# Mutating a minibinder against a DUF4825 protein

The target is a DUF4825 domain-containing protein from Bacillaceae.

Target sequence: MNKQFIFPILLFVFLLSACTSEDELSGQTFDVAYIPGPVSQEDFDNPNRYDSIMTLEFLDGKVITNSIDYKKGTYELIDDELIVHFESDNEYLKIEFKVNESDKDFSKYSATIHNAEYEITDTEQISRFKNLTNRLIKDMPIEFLREESL

Starting minibinder: MKKTKEEAIELVKKELPVDSKLVSAEEVDDDYLKFGFEQEVKGRKFLTLVFVNQEFEDGKEEMLPVAKPLN

Predicted structure:
Amino acid sequence: MNKQFIFPILLFVFLLSACTSEDELSGQTFDVAYIPGPVSQEDFDNPNRYDSIMTLEFLDGKVITNSIDYKKGTYELIDDELIVHFESDNEYLKIEFKVNESDKDFSKYSATIHNAEYEITDTEQISRFKNLTNRLIKDMPIEFLREESL
Amino acid sequence: MKKTKEEAIELVKKELPVDSKLVSAEEVDDDYLKFGFEQEVKGRKFLTLVFVNQEFEDGKEEMLPVAKPLN
Repeated sequence: MNKQFIFPILLFVFLLSACTSEDELSGQTFDVAYIPGPVSQEDFDNPNRYDSIMTLEFLDGKVITNSIDYKKGTYELIDDELIVHFESDNEYLKIEFKVNESDKDFSKYSATIHNAEYEITDTEQISRFKNLTNRLIKDMPIEFLREESL
Repeated sequence: MKKTKEEAIELVKKELPVDSKLVSAEEVDDDYLKFGFEQEVKGRKFLTLVFVNQEFEDGKEEMLPVAKPLN
């Protein structure tokens, strides 16, 4: 009786440690957004001044965006690099964000786009990612707006 | 056909306030120029980054102005 009770407790503690160390994003949805310039400094504190590039919904190593017809992808966060990867039979999009904790209560991260890689296999097919890539430019400052800030 | 930096600067100046001051210019990726423009209004500074697509032609977006906090 006591040995069975002890085993479940130890396994439970081990699983909790592994989950918490890898997944500060899971269960959350964000608008990846920027402020069109020029603006005053006060405008950075106004969530209504931000324009959304895409939405990202994170769940246990998977990410969904409704900006590309509800495409599913994968993500990983390594130090301050958030990598989001979408792939289909014809297209490939990988986005690398350099992230920092935001000082704004309506945002999780203040970030820049470190890199965006886009590839297409058959250019005669309709692209679902290409229009998105026009707003994913290296060095572009962005915020990860929390969904409740809408 | 790629735009020169001079052509791109003139395009950007048409869309920004006349007192905007160019403070940086660099190439980003193969396709974009990035210009930093600064304004000072009532003792506060504002920085706008303008990303200009060098290959832009047929109704595609030529430039993207993005505000950047200074502090």

Nothing was measured in a lab: every structure and outcome here is a computed prediction.

## Y32F/K34Y

The binder's Tyr32 rests against target Ile137, and its Lys34 forms a salt bridge with target Asp139. What happens with Y32F/K34Y?

The variant is expected to be a weaker binder, and the model cannot place it reliably. Tyrosine cannot replace lysine's charge, so the missing salt bridge is a plausible cause, though Tyr32's hydroxyl may matter too. The starting sequence remains the working design.

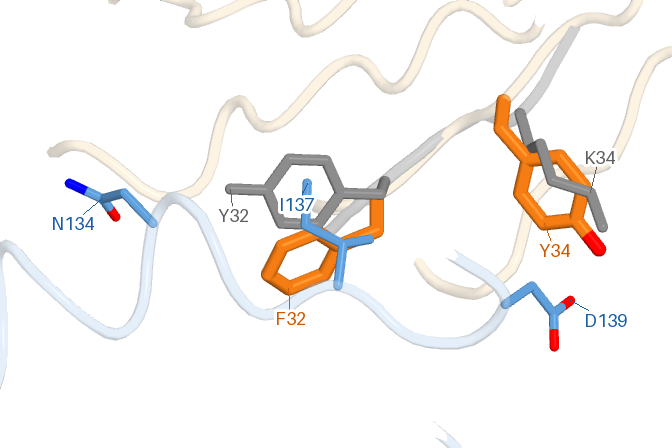
Y32F/K34Y overlaid on the earlier pose near target Ile137 and Asp139, with old side chains gray, new ones orange and target residues blue. The close-ups each come from a single predicted structure, whose polar contacts are dashed; a bond that most other predictions lack is treated as absent in the text.

## V28A/K34I/L64E/A67Q

Binder Val28 touches target Lys138, Lys34 pairs with target Asp139, and Leu64 meets target Tyr34 and Met140. Binder Ala67 hydrogen-bonds backbone to backbone with target Ile35 and touches Phe44. How does V28A/K34I/L64E/A67Q fare?

We expect a much weaker binder, with no dependable pose, and drop it. Removing the salt bridge, putting a charge against hydrophobic residues and enlarging Ala67 could each contribute.

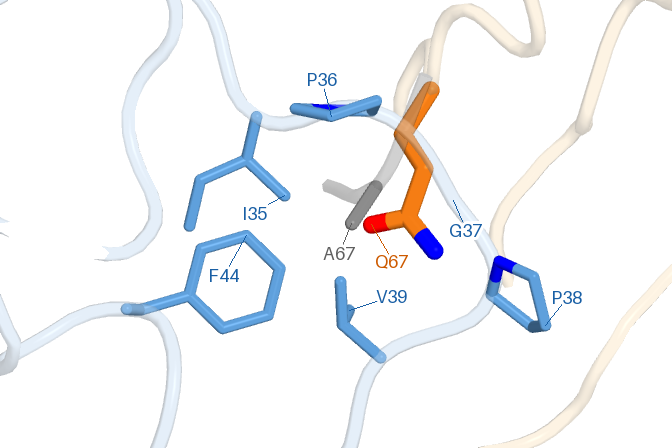
A67Q beside target Ile35, Val39 and Phe44.

## L64M/L70I

Binder Leu64 sits against target Tyr34 and Met140, while binder Leu70 only grazes target Gln41. What does L64M/L70I do?

This variant is expected to bind more weakly and is set aside. Its placement is uncertain, so contacts offer no explanation. Both mutations preserve hydrophobicity, which suggests that shape also matters.

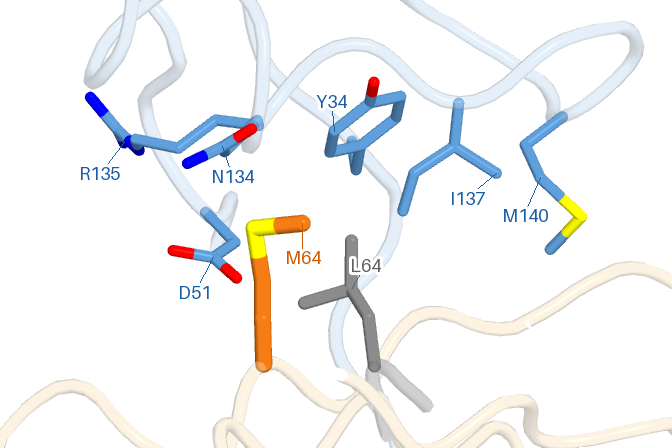
L64M near target Tyr34, Arg135 and Met140.

## L49I/A67Y

Binder Leu49 lies against target Pro141, and binder Ala67 against target Ile35 and Phe44. What follows from L49I/A67Y?

A far weaker binder is expected, and the working design stands. No clear complex emerges. A tyrosine ring may not fit where alanine's methyl group sat, beside paired backbones, although the altered branching at 49 could share the blame.

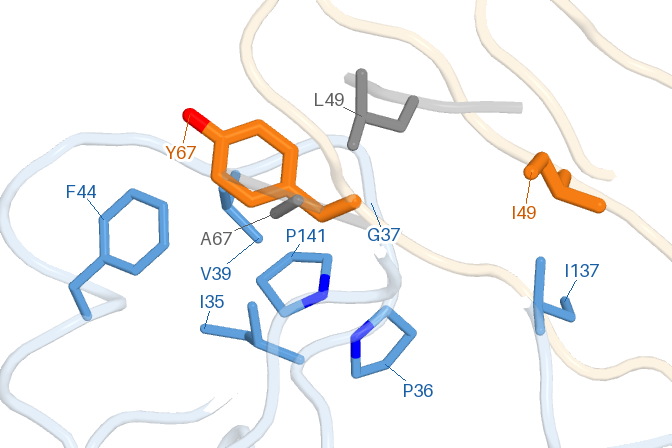
A67Y and L49I with target Ile35, Phe44 and Pro141.

## Y32K/K34R/T48I/L49A

The binder's Tyr32, Lys34, Thr48 and Leu49 contact the target's Ile137, Asp139, Gly37 and Pro141, respectively. Where does Y32K/K34R/T48I/L49A leave us?

It leaves an expected much weaker binder with no trustworthy pose, so we discard it. Arginine keeps the positive charge at 34, but that is not enough here. Losing the ring at 32 and most of the side chain at 49 may strip away hydrophobic contact.

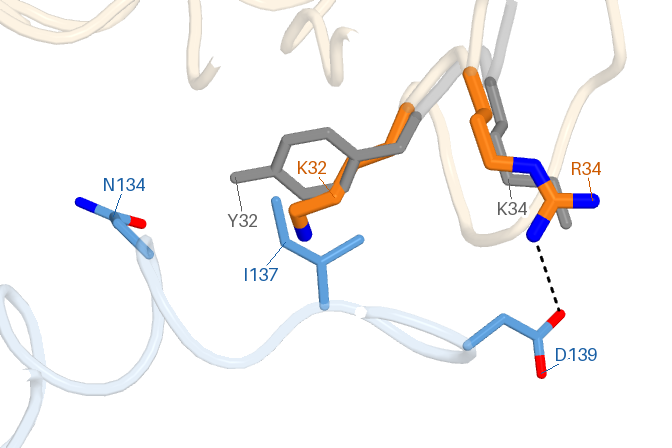
Y32K/K34R near target Ile137 and Asp139.

## P65Y/V66F/A67F/K68M

The backbones of binder Pro65 and Ala67 bond to target Gly37 and Ile35. Between them, Val66 contacts target Tyr34, Met140 and Pro141, while binder Lys68 brushes target Phe44 and Pro141. How does the interface respond to P65Y/V66F/A67F/K68M?

The variant is expected to be a far weaker binder and is not kept. The model finds no convincing arrangement, perhaps because consecutive aromatic rings crowd a strand that must lie close to the target.

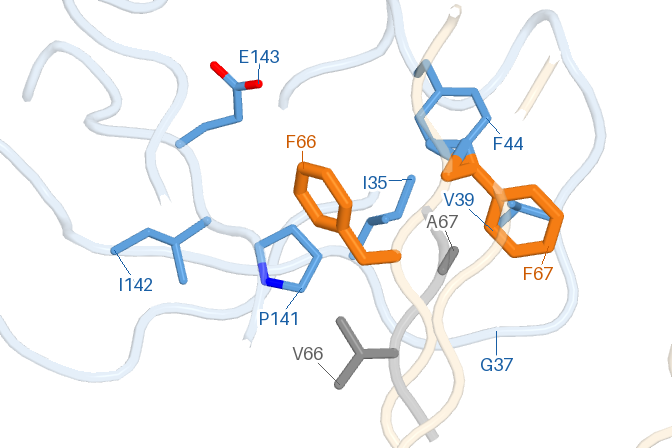
A67F and V66F near target Ile35, Phe44 and Pro141.

## V28T/D29W/Y32W/L49V

Binder Val28 meets target Lys138, which binder Asp29 only skims. Binder Tyr32 and Leu49 touch target Ile137 and Pro141, respectively. What comes of V28T/D29W/Y32W/L49V?

We expect a much weaker binder and leave it behind. Without a reliable pose, we can only guess that the tryptophans are too bulky or that valine falls short of target Pro141.

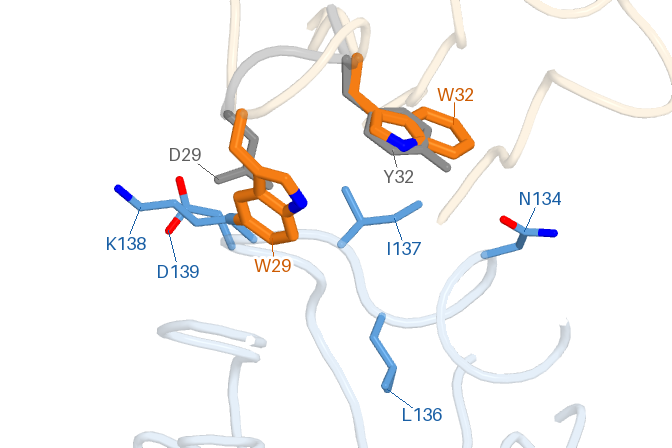
D29W and Y32W beside target Ile137 and Lys138.

## D29V/Y32I/P65Q/K68E

Binder Tyr32 touches target Ile137, and binder Pro65 bonds to the backbone of target Gly37. The binder's Asp29 and Lys68 lie at the fringe, by target Lys138 and by target Phe44 and Pro141. Does D29V/Y32I/P65Q/K68E help or hurt?

A weaker binder is expected, so the starting sequence stays. The pose is unresolved. Isoleucine may be a poor substitute for a flat ring, but no single mutation can be blamed.

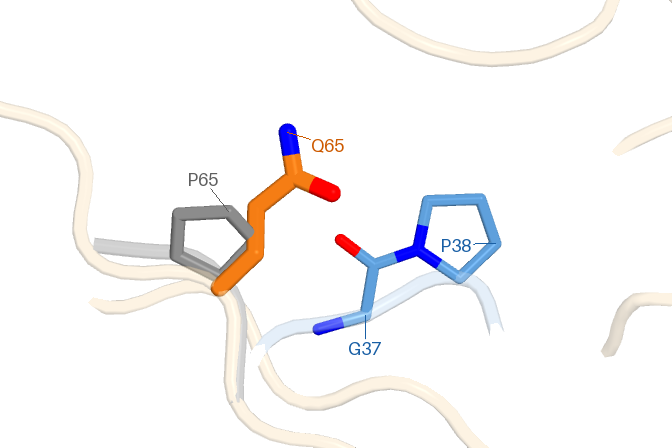
P65Q beside target Gly37 and Pro38.

## Q39Y/L64I

Binder Gln39 makes only glancing contact with target Pro38, and binder Leu64 rests on target Tyr34 and Met140. What does Q39Y/L64I bring?

The variant is expected to be a stronger binder and becomes the working design. Binder Tyr39 lies against target Pro38 and hydrogen-bonds to the backbone of target Val39. Binder Ile64 keeps target Tyr34 but trades Met140 for Arg135. Elsewhere, binder Phe46, Phe51 and Ala67 gain contact with target Phe44, Asp139 and Val39, respectively. Binder Arg44 loses its salt bridge to target Glu42, and Ala67 its packing against target Ile35.

Aromatic rings stack well on proline, and isoleucine suits a strand, so either mutation could contribute.

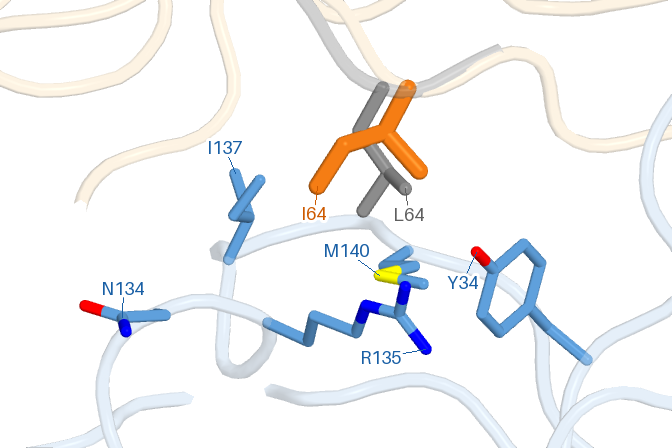
L64I near target Tyr34, Arg135 and Met140.

## Y32H/E61D

Binder Tyr32 contacts target Ile137, and in the working design binder Glu61 forms a salt bridge with target Arg135. What should we expect from Y32H/E61D?

We should expect a stronger binder, and both mutations are carried forward. Binder His32 still meets target Ile137, suggesting that a smaller ring suffices. The shorter Asp61 nestles against target Asn134 and Arg135 without the salt bridge, and binder Gly59 loses a backbone hydrogen bond to Asn134. These contacts do not readily explain the gain.

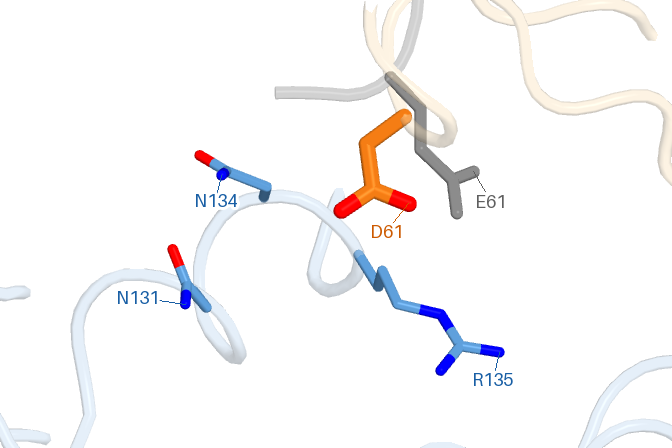
E61D beside target Asn134 and Arg135.

## V28P/P65L

Binder Val28 now only brushes target Ile137, Lys138 and Asp139. Binder Pro65 rests on target Gly37 and bonds to its backbone. How does V28P/P65L compare?

It is expected to be a weaker binder and is not adopted. Binder Pro28 stays at the fringe, and Leu65 retains proline's contacts. Binder Asp61 gains a salt bridge with target Arg135, but binder Thr48 loses target Gly37 and binder Phe51 loses target Pro141. Looser packing along that strand may outweigh the new charge pair.

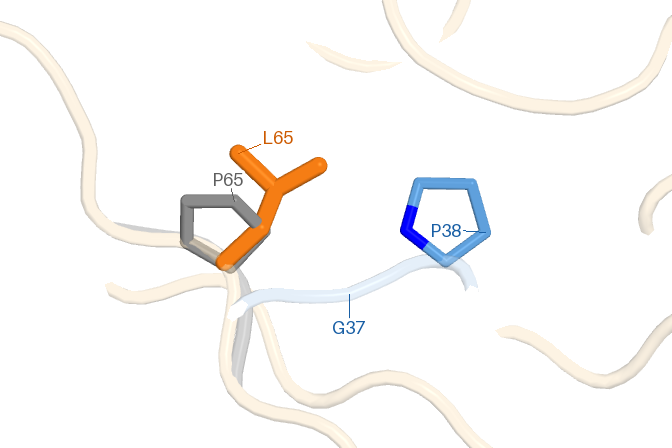
P65L beside target Gly37 and Pro38.

## Y39R/V66G

Binder Tyr39 engages target Pro38 and the Val39 backbone, while binder Val66 sits among target Tyr34, Met140 and Pro141. What is the effect of Y39R/V66G?

A much weaker binder is expected, with no credible pose, and the working design is unchanged. Glycine probably leaves a hydrophobic gap and loosens the strand, while arginine gives up the ring that covered target Pro38.

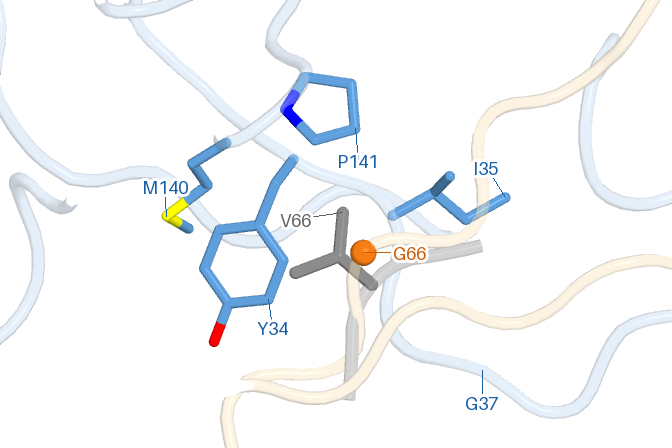
V66G overlaid on the earlier pose near target Tyr34, Met140 and Pro141.

## V28P/G59P/E62S/P65L

Binder Val28 skims target Ile137 to Asp139, and binder Pro65 bonds to target Gly37. The binder's loop residues Gly59 and Glu62 have no lasting target contact. What happens with V28P/G59P/E62S/P65L?

This variant is expected to be a stronger binder, and it becomes the working design. Binder Pro28 now sits against target Lys138 and Asp139, Leu65 keeps the bond to target Gly37, and binder Asp61 loses contact with target Asn134.

V28P/P65L alone was unfavorable, so G59P/E62S makes the difference in this background, although neither residue steadily touches the target. Proline may stiffen the loop leading into the contacting strand, or removing glutamate's charge may help.

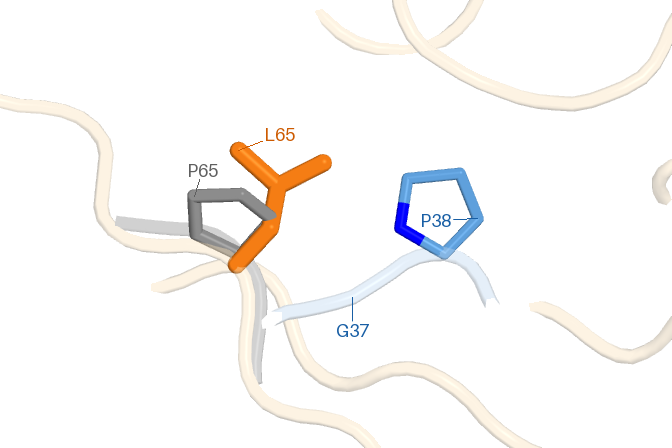
P65L with target Gly37 and Pro38.

## L65P/V66F

Binder Leu65 bonds to target Gly37, and binder Val66 contacts target Tyr34, Met140 and Pro141. How does L65P/V66F turn out?

We expect a far weaker binder, which the model cannot place with confidence, and reject it. Phenylalanine may overfill valine's space. Proline served at 65 in earlier designs, but it may no longer suit the altered loop.

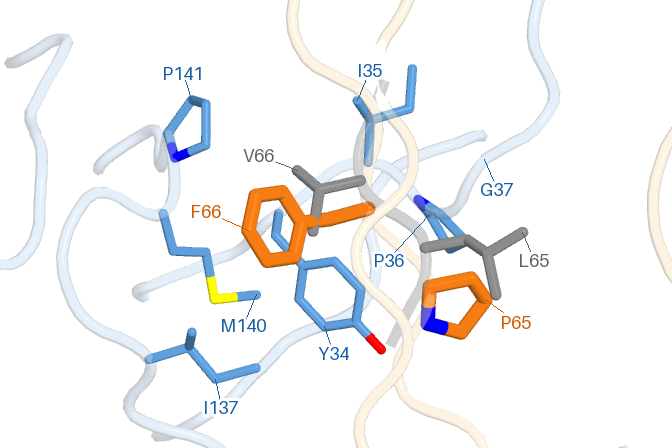
V66F and L65P near target Tyr34, Gly37, Met140 and Pro141.

## E15S/Y39D/K42R/I64L

Binder Glu15 grazes target Pro38, and binder Tyr39 engages both Pro38 and the target's Val39 backbone. Binder Lys42 touches target Phe44, and binder Ile64 meets target Tyr34 and Arg135. What does E15S/Y39D/K42R/I64L do?

The variant is expected to be a much weaker binder and is dropped. Binder Ser15 still grazes target Pro38, but Asp39 makes no steady contact and Arg42 merely brushes target Glu42. Binder Leu64 returns to target Tyr34 and Met140, while binder Pro28 and His32 lose their packing against target Ile137 to Asp139. Losing the tyrosine is a likely contributor, since aspartate has neither its ring nor its reach.

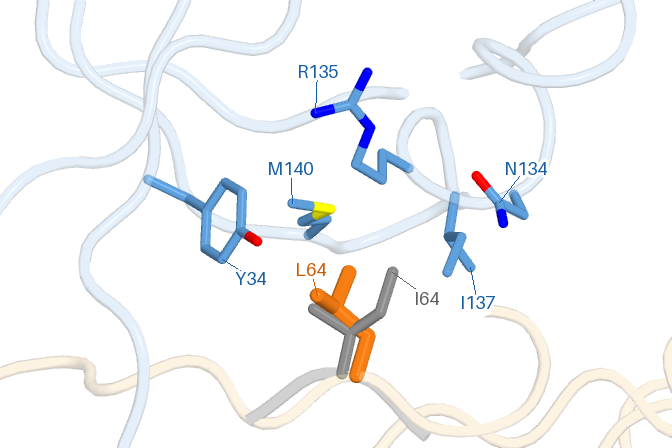
I64L near target Tyr34, Arg135 and Met140.

## S62Y/L65P

Binder Ser62 has no persistent target contact, while binder Leu65 rests on and bonds to target Gly37. Where does S62Y/L65P lead?

It leads to an expected far weaker binder, so the working design holds. Binder Tyr62 finds no steady partner, and Pro65 keeps the Gly37 contacts. Binder Arg44 gains target Gln41, but binder Pro28 loses target Lys138 and Asp139. The contacts at the mutated positions do not explain the drop, which may reflect a change in loop and strand shape.

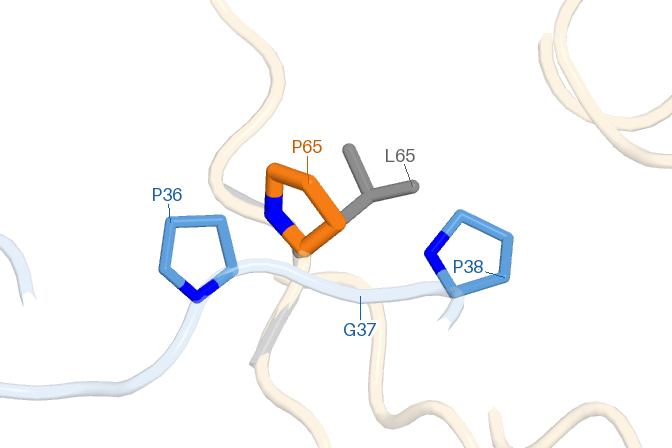
L65P beside target Pro36, Gly37 and Pro38.

## D29L/H32A

Binder Asp29 lightly touches target Lys138, and binder His32 rests against target Ile137. What results from D29L/H32A?

A much weaker binder is expected, with no settled pose, and it is not kept. Alanine probably leaves target Ile137 uncovered, and leucine removes a negative charge near target Lys138.

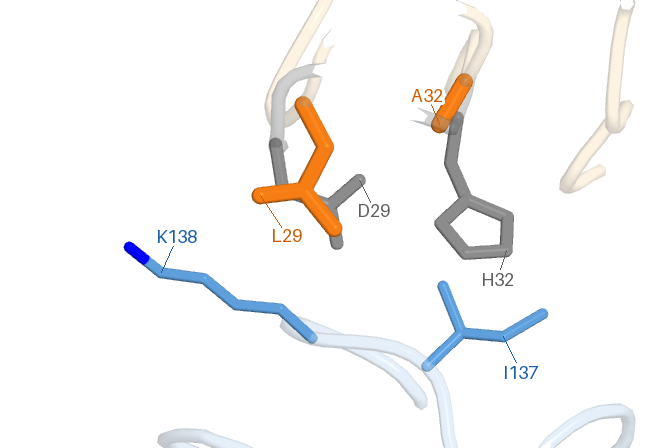
H32A and D29L overlaid on the earlier pose near target Ile137 and Lys138.

## What this target wants from a binder

The best design carries V28P/Y32H/Q39Y/G59P/E61D/E62S/L64I/P65L. It has a confidently modelled interface and is expected to be a far stronger binder than the start.

Final sequence: MKKTKEEAIELVKKELPVDSKLVSAEEPDDDHLKFGFEYEVKGRKFLTLVFVNQEFEDPKDSMILVAKPLN

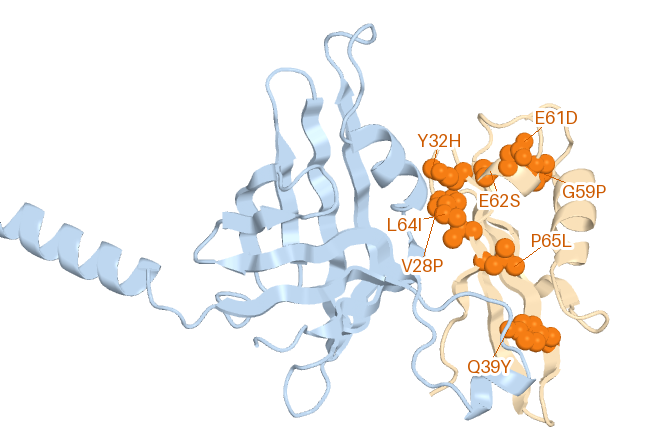
The final complex, with the target pale blue, the binder pale orange and side chains that differ from the start as orange spheres.

Because mutations always came in groups, preferences at single positions remain inferences. The predictions favor a binder strand whose residues 65 and 67 pair with the backbone of target Gly37 and Ile35. Along it they favor isoleucine at 64, leucine at 65 when the preceding loop carries Pro59 and Ser62, valine at 66 and a small alanine at 67. Binder Val66, Leu49 and Phe51 together give hydrophobic cover to the patch formed by target Tyr34, Ile137, Met140 and Pro141.

Around this core, the predictions favor binder Tyr39 against target Pro38, with a hydrogen bond to the target's Val39 backbone, and binder Phe46 against target Val39 and Phe44. On the other flank they favor a modest ring such as binder His32 on target Ile137, and binder Lys34 paired with target Asp139.

They disfavor variants that enlarge binder position 67, put glycine or phenylalanine at 66, place a charge at 39 or 64, or replace Asp29, Lys34 or Leu49. Even loop residues without target contacts can reverse a predicted outcome, so a mutation needs to be judged together with the sequence around it.